User: The target is a HIRAN domain-containing protein from Gammaproteobacteria. Its site mixes aromatic rings, charged side chains and loop backbone, so a nanobody must cover greasy surfaces without stranding polar groups.

Target: MLLQESPLAGYQYHRAPGIWQFLQIGETLRLRREPANRYDRNAISVWFKNEHLGYVPRSENRTLAQMMDRGELLEGRIVRLLEDDNPWRRIRFSVFLST

Starting nanobody: QVQLVESGGGLVQPGGSLRLSCVDSRSLISNYPANWYRQAPGKERELVAALALDGITNYADSVKGRFTISRDNAKNTVYLQMRDLKPEDTAVYYCNLQNPFDDDDGPWGQGTQVTVSS

Co-folded model of the target and the binder:
Amino acid sequence: MLLQESPLAGYQYHRAPGIWQFLQIGETLRLRREPANRYDRNAISVWFKNEHLGYVPRSENRTLAQMMDRGELLEGRIVRLLEDDNPWRRIRFSVFLST
Amino acid sequence: QVQLVESGGGLVQPGGSLRLSCVDSRSLISNYPANWYRQAPGKERELVAALALDGITNYADSVKGRFTISRDNAKNTVYLQMRDLKPEDTAVYYCNLQNPFDDDDGPWGQGTQVTVSS
Repeated sequence: MLLQESPLAGYQYHRAPGIWQFLQIGETLRLRREPANRYDRNAISVWFKNEHLGYVPRSENRTLAQMMDRGELLEGRIVRLLEDDNPWRRIRFSVFLST
Repeated sequence: QVQLVESGGGLVQPGGSLRLSCVDSRSLISNYPANWYRQAPGKERELVAALALDGITNYADSVKGRFTISRDNAKNTVYLQMRDLKPEDTAVYYCNLQNPFDDDDGPWGQGTQVTVSS
């Protein structure tokens, strides 16, 4: 079930720039809760395989974090890739409830 | 709103060097990732360099090997060392400190002009 679509936060601080050529629309992304994150207790990191790409935006993560904290299985999927000068606009992904 | 002041720009010949400075009066430099952006006339603002809190750096392809981002926490200052400058580096340069979970949508300061011309 589709829950939301979000831009990827923090693109320029993690591994996505180094692996850009391997990213494709439709690829599955893993979501990891980071409840001990010093900057945001609702933080959810976004991963392509073993590469940390960034985060679900802070403005959009509260409900997803609560779902994950009660044991719901969420996954992401790349829905847009743009070579944009603004890193916030480079990757968009959907979040789904897994079965 | 703007708490960051850029300086160090100027007119320089091709192949020259400049070091840009970005001073944070709020003393937040050590708490956030830092960025340098640039905007040439008629173009969108583009990311030039990013420095994560853990020291990871990322650069635009057009400046790799020529530009170095760094910070000095004791001086609350972020630097952009530019070497081997080219006419296409001509732009207004902006810094920011960014909450890594939020968009880099401003507000932006006045920036510092870099002009590379023979």

Numbering is sequential along each chain, and all mutations are the nanobody's. How are designs judged?

Model: Structures and binding effects are computed with a model, not measured. Each design is compared with the template, the best design so far.

User: What do p.Ile56Tyr and p.Asp103Val do?

Model: They are predicted to boost binding and become the template. In CDR2, Ile56 only grazes target Tyr13, whereas tyrosine lies against Tyr13 and His14. In CDR3, Asp103 touches only target Trp88, while valine also reaches Pro7, Ala9 and Pro57, a nonpolar cluster. Either mutation could be responsible.

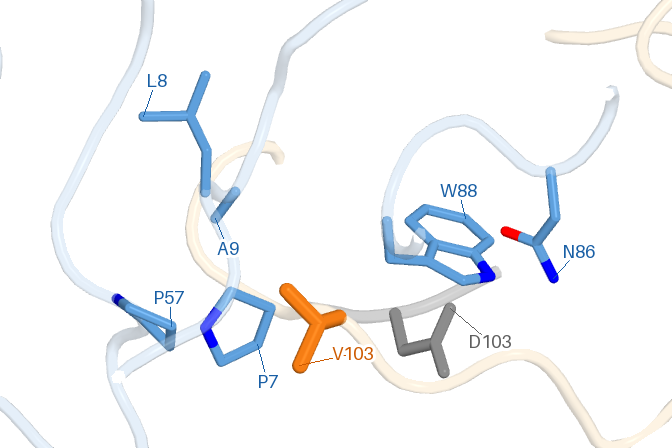
Close-up of p.Asp103Val by target Pro7, Ala9, Pro57 and Trp88, with the old side chain gray, the new orange and the target blue. In every panel, a dashed line is a polar contact in that particular model; the text goes by what most predictions agree on, which may be fewer bonds.

User: And p.Asn35Tyr with p.Tyr56Leu?

Model: This design scores far below the template and has no reliable pose. Asn35 in CDR1 hydrogen-bonds to target Gln12 and Tyr13, where a bulky ring may not fit, though Tyr56 is lost too.

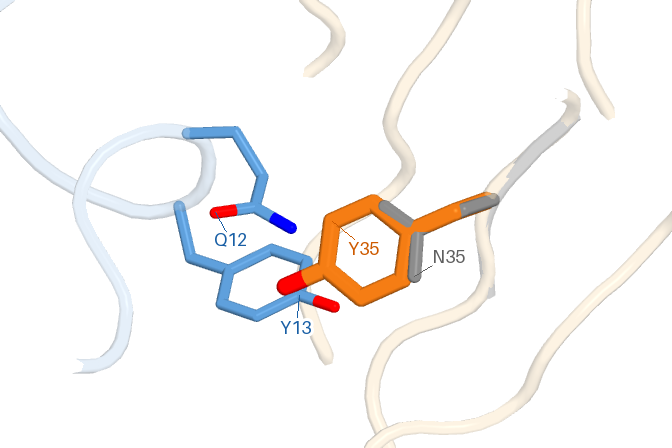
p.Asn35Tyr overlaid on the template's pose, by target Gln12 and Tyr13.

User: What about p.Asn35Lys with p.Phe101Asp?

Model: The pair is much less likely to bind, by the model, which cannot place it confidently. It replaces both the hydrogen-bonding Asn35 and the CDR3 ring resting on target Tyr39, Asp40, Tyr55 and Arg58, so the cause is ambiguous.

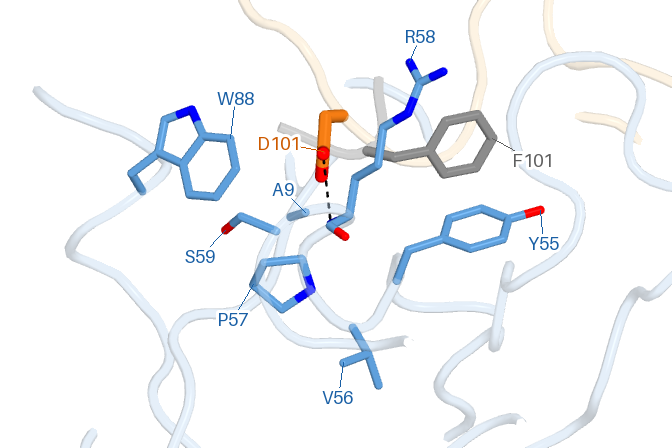
p.Phe101Asp near target Tyr55, Pro57 and Arg58.

User: And p.Phe101Glu alone?

Model: It scores about level with the template, which stays. Glutamate keeps the backbone hydrogen bond to target Arg58 and the contact with Tyr55. It trades Tyr39 packing for a hydrogen bond to Asn61, but sits near the like-charged Asp40. Gains and losses may cancel.

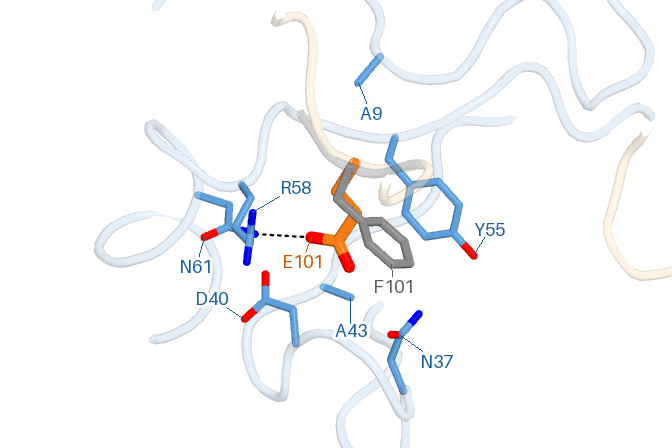
p.Phe101Glu among target Asp40, Tyr55, Arg58 and Asn61.

User: How do p.Asn31Tyr and p.Asn58Arg fare?

Model: The modelled interface deteriorates sharply, leaving no trustworthy pose. In the template, Asn31 in CDR1 skims target Tyr39, and Asn58 in CDR2 rests on target Pro17. Both replacements are larger, so crowding is possible.

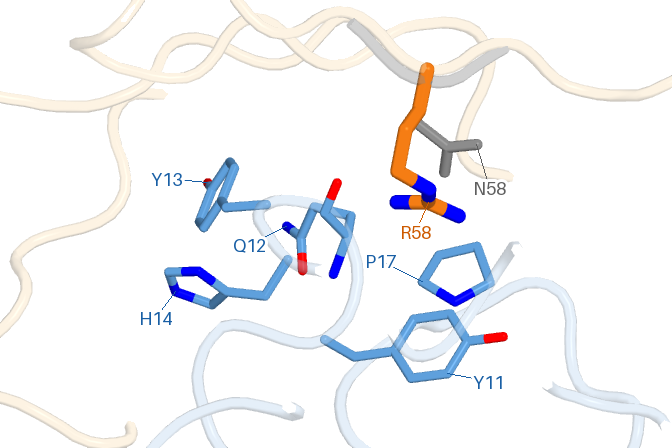
p.Asn58Arg overlaid on the template's pose, near target Gln12, His14 and Pro17.

User: What of p.Val103Asp with p.Asp104Glu?

Model: They are predicted to diminish binding greatly. Asp103 keeps target Trp88 but gives up Pro7, Ala9 and Pro57, and Glu104 finds no stable partner where aspartate brushes Trp88. A carboxylate probably suits this nonpolar cluster poorly.

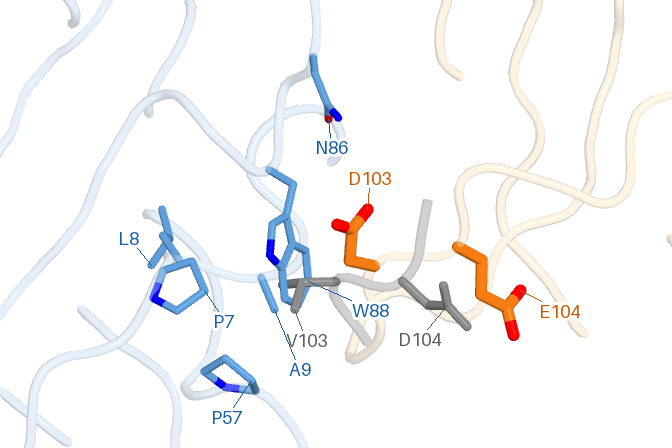
p.Val103Asp and p.Asp104Glu near target Pro7, Ala9, Pro57 and Trp88.

User: And p.Pro100Glu?

Model: The modelled interface improves greatly, making this the template. Like proline, this CDR3 glutamate lies against target Tyr13, and it adds a backbone hydrogen bond to Gly10. Nanobody Asn58 and Gln98 gain hydrogen bonds to target His14 and Tyr13, respectively. The loop may settle better around a flexible, polar residue.

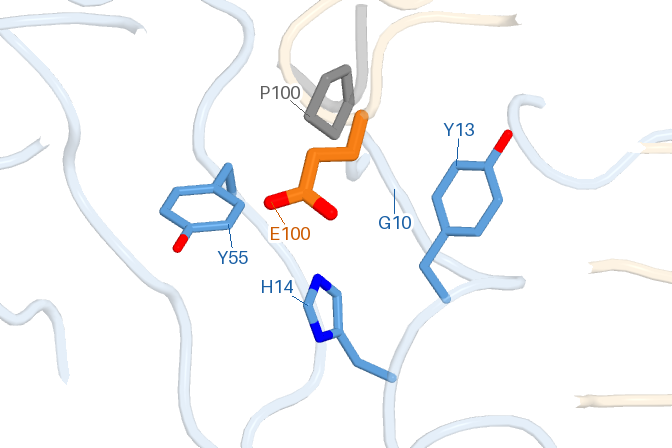
p.Pro100Glu beside target Gly10, Tyr13 and His14.

User: What happens with p.Leu53Thr and p.Tyr56Val?

Model: The design scores below the template. Thr53 in CDR2 loses leucine's contact with target Tyr39. Val56 scarcely reaches target Tyr13, where tyrosine covers Tyr13 and His14 and hydrogen-bonds to Arg15. Both seem too short.

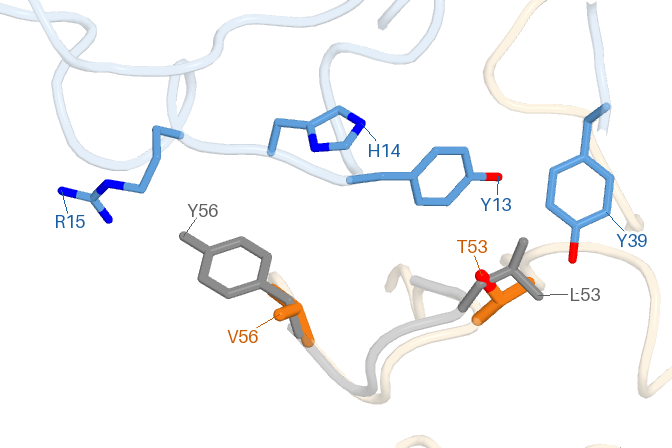
p.Leu53Thr and p.Tyr56Val by target Tyr13, His14, Arg15 and Tyr39.

User: And p.Asn99Val with p.Val103Ile?

Model: By the model, this design is far less likely to bind, and its pose is uncertain. Asn99 in CDR3 only grazes target Arg58, and isoleucine is just one carbon larger than the valine against Trp88, so the old contacts don't explain the drop.

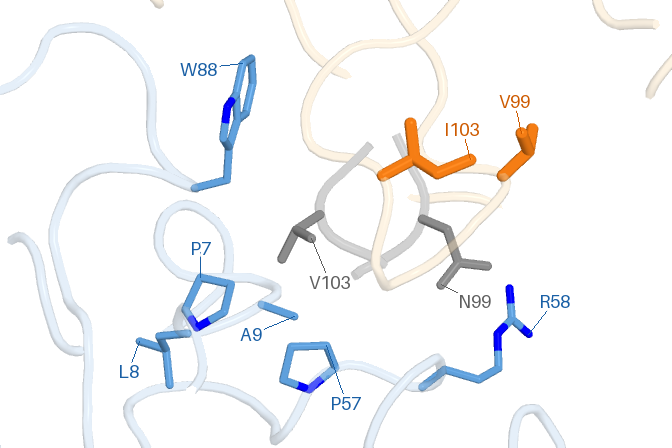
p.Asn99Val and p.Val103Ile overlaid on the template's pose, near target Pro57, Arg58 and Trp88.

User: What about p.Asn31Asp with p.Pro33Gly?

Model: The pair is predicted to boost binding and joins the template. In CDR1, Gly33 swaps proline's packing on target Tyr13 for a backbone hydrogen bond to it, while Asp31 loses a faint touch on target Tyr39. Nanobody Asp102 also settles against target Pro57 and Arg58 and hydrogen-bonds to Ser59. Freeing the backbone at 33 may help, but neither mutation is tested alone.

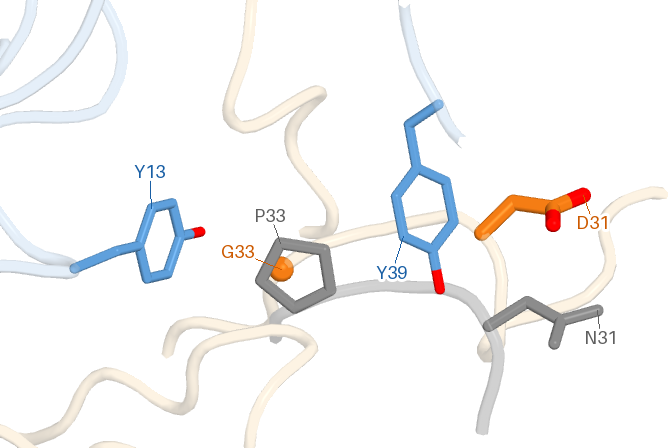
p.Asn31Asp and p.Pro33Gly near target Tyr13 and Tyr39.

User: And p.Tyr56Leu by itself?

Model: It scores below the template. Leucine keeps target His14 but loses Tyr13, suggesting that a broad ring is needed to span both.

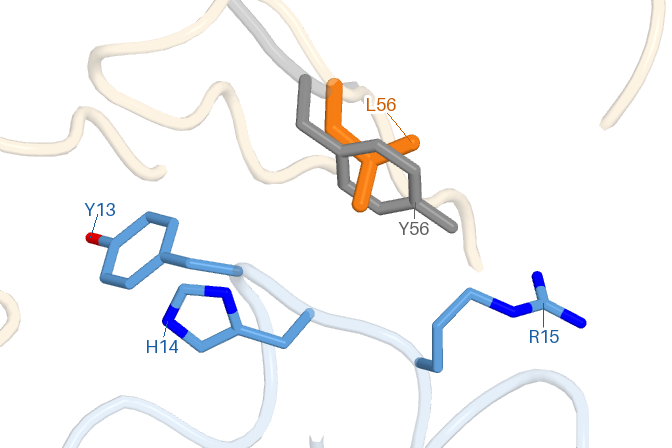
p.Tyr56Leu by target Tyr13, His14 and Arg15.

User: How about p.Ala34Leu with p.Leu53Phe?

Model: The modelled interface deteriorates. Leu34 in CDR1 gains a backbone hydrogen bond to target Tyr13, which alanine barely meets, and Phe53 rests on target Tyr39 as leucine does. However, nanobody Asp102 trades its packing and its bond to target Ser59 for a salt bridge with Arg58. The added bulk may shift the fit.

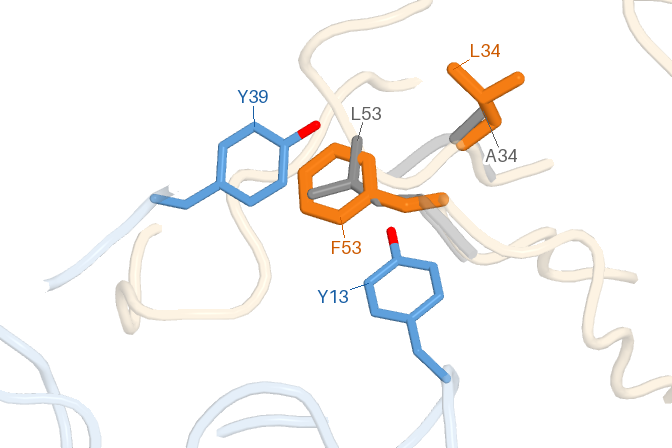
p.Ala34Leu and p.Leu53Phe by target Tyr13 and Tyr39.

User: And p.Phe101Leu with p.Val103Ile?

Model: They are predicted to diminish binding. Ile103 touches the same residues as valine. Leu101 keeps target Tyr55 and Arg58 but exchanges Asn37 and Tyr39 for Asp40 and Ala43. Nanobody Gly33 and Asp102 each lose a hydrogen bond, though which mutation causes this is unclear.

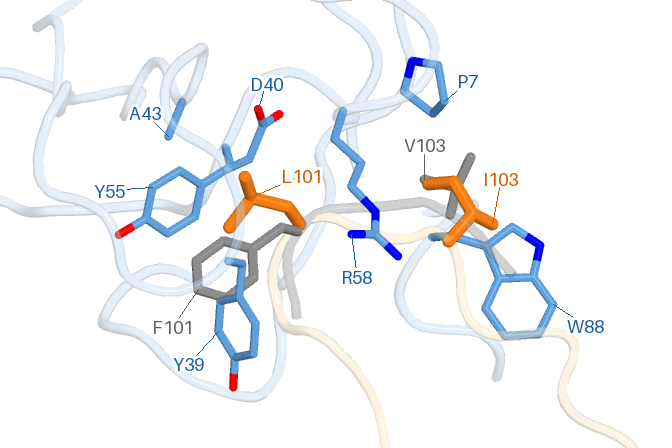
p.Phe101Leu and p.Val103Ile among target Tyr39, Tyr55, Arg58 and Trp88.

User: What does p.Glu100Leu do?

Model: It scores far below the template. Leucine keeps the backbone bond to target Gly10 and the packing on Tyr13, so its own contacts don't explain this. Elsewhere, nanobody Gly33 loses its hydrogen bond and Asp102 some packing. Since proline also does much worse than glutamate, polarity or charge probably matters here.

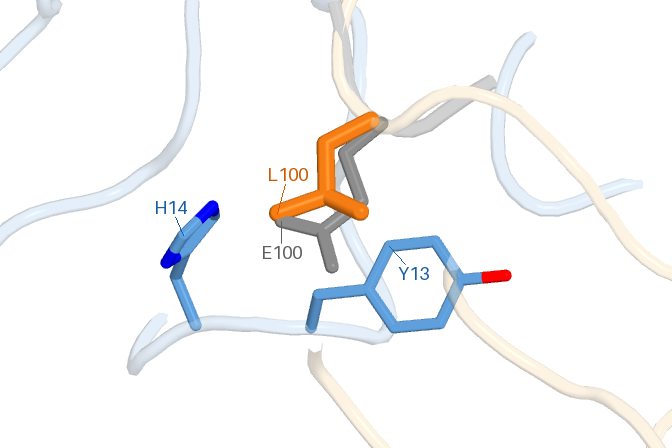
p.Glu100Leu beside target Tyr13 and His14.

User: And p.Tyr56His?

Model: The model finds it less likely to bind. Like leucine, histidine holds target His14 but not Tyr13, so its smaller ring apparently lacks the reach.

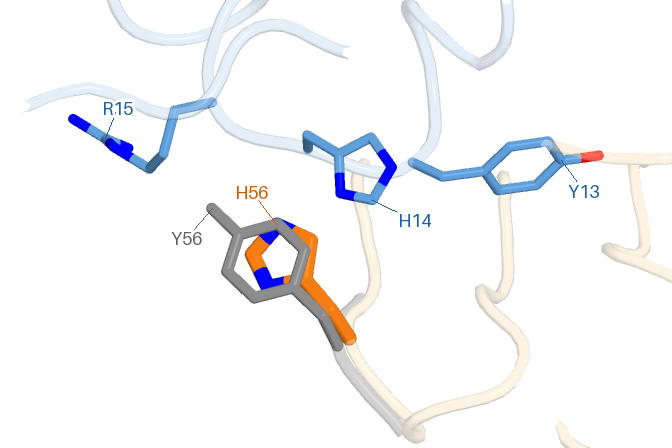
p.Tyr56His by target Tyr13, His14 and Arg15.

User: What of p.Ala34Pro with p.Val103Asp?

Model: The modelled interface deteriorates. Pro34, like alanine, hardly touches target Tyr13, while Asp103 again loses target Pro7, Ala9 and Pro57. That lost packing is the likelier cause, although proline could also strain CDR1.

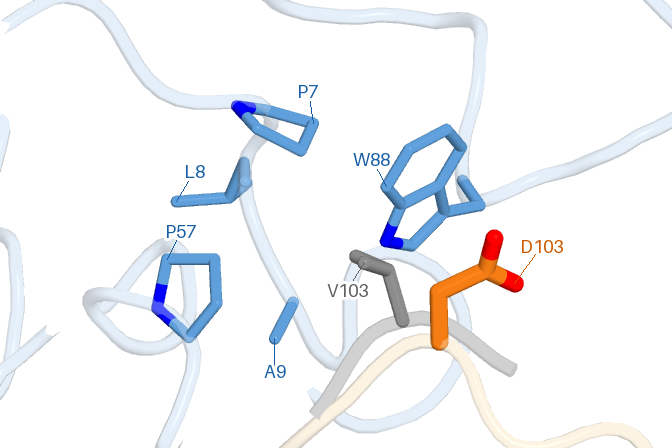
p.Val103Asp near target Pro7, Ala9, Pro57 and Trp88.

User: And p.Asn35Ser with p.Leu51Ile?

Model: Together they are predicted to diminish binding sharply. Ser35 loses asparagine's hydrogen bonds to target Gln12 and Tyr13, and nanobody Asp102 loses those to target Ser59. Position 51 in CDR2 only skims Tyr13 either way, so serine's short reach is the main suspect.

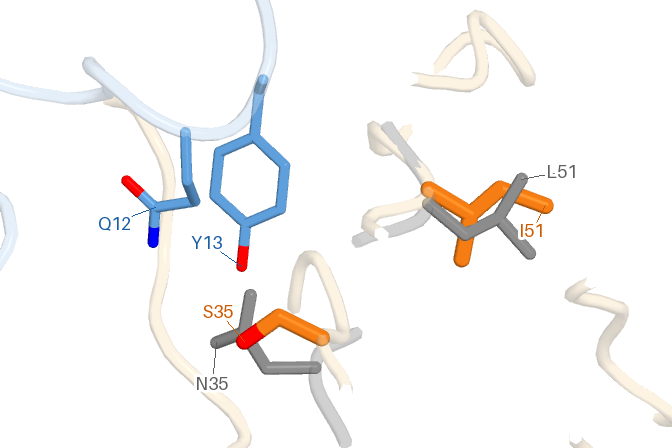
p.Asn35Ser and p.Leu51Ile by target Gln12 and Tyr13.

User: Which design is best overall?

Model: The one carrying p.Asn31Asp, p.Pro33Gly, p.Ile56Tyr, p.Pro100Glu and p.Asp103Val. It scores far above the start, with a confidently modelled interface.

Final nanobody: QVQLVESGGGLVQPGGSLRLSCVDSRSLISDYGANWYRQAPGKERELVAALALDGYTNYADSVKGRFTISRDNAKNTVYLQMRDLKPEDTAVYYCNLQNEFDVDDGPWGQGTQVTVSS

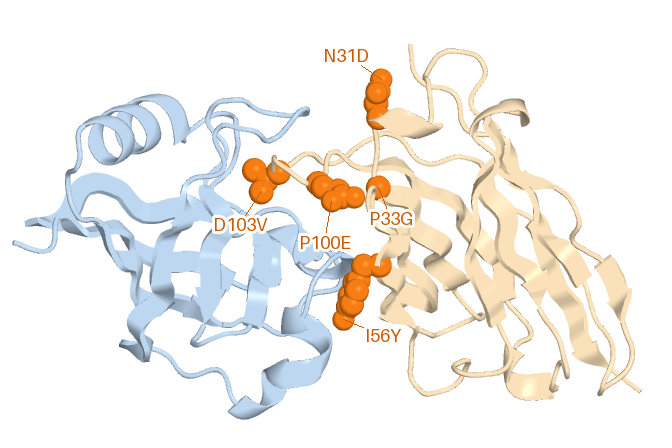
The final complex, with the target pale blue, the nanobody pale orange and the mutated side chains as orange spheres.

User: So what does this target want from a binder?

Model: The predictions favor surrounding target Tyr13. That means tyrosine at nanobody position 56 to span it and His14, glutamate at 100 alongside it, asparagine at 35 to hydrogen-bond to it and Gln12, and perhaps glycine at 33 for a backbone bond.

They also favor valine at 103 for the target's Pro7, Ala9, Pro57 and Trp88 cluster. The best design has Leu53 and Phe101 on target Tyr39 and Asp102 against target Ser59, although glutamate at 101 does about as well in an earlier template.

The predictions argue against smaller side chains at 56 and leucine or proline at 100. Aspartate at 103 and replacements for Asn35 also look best avoided, though that evidence comes from paired mutations.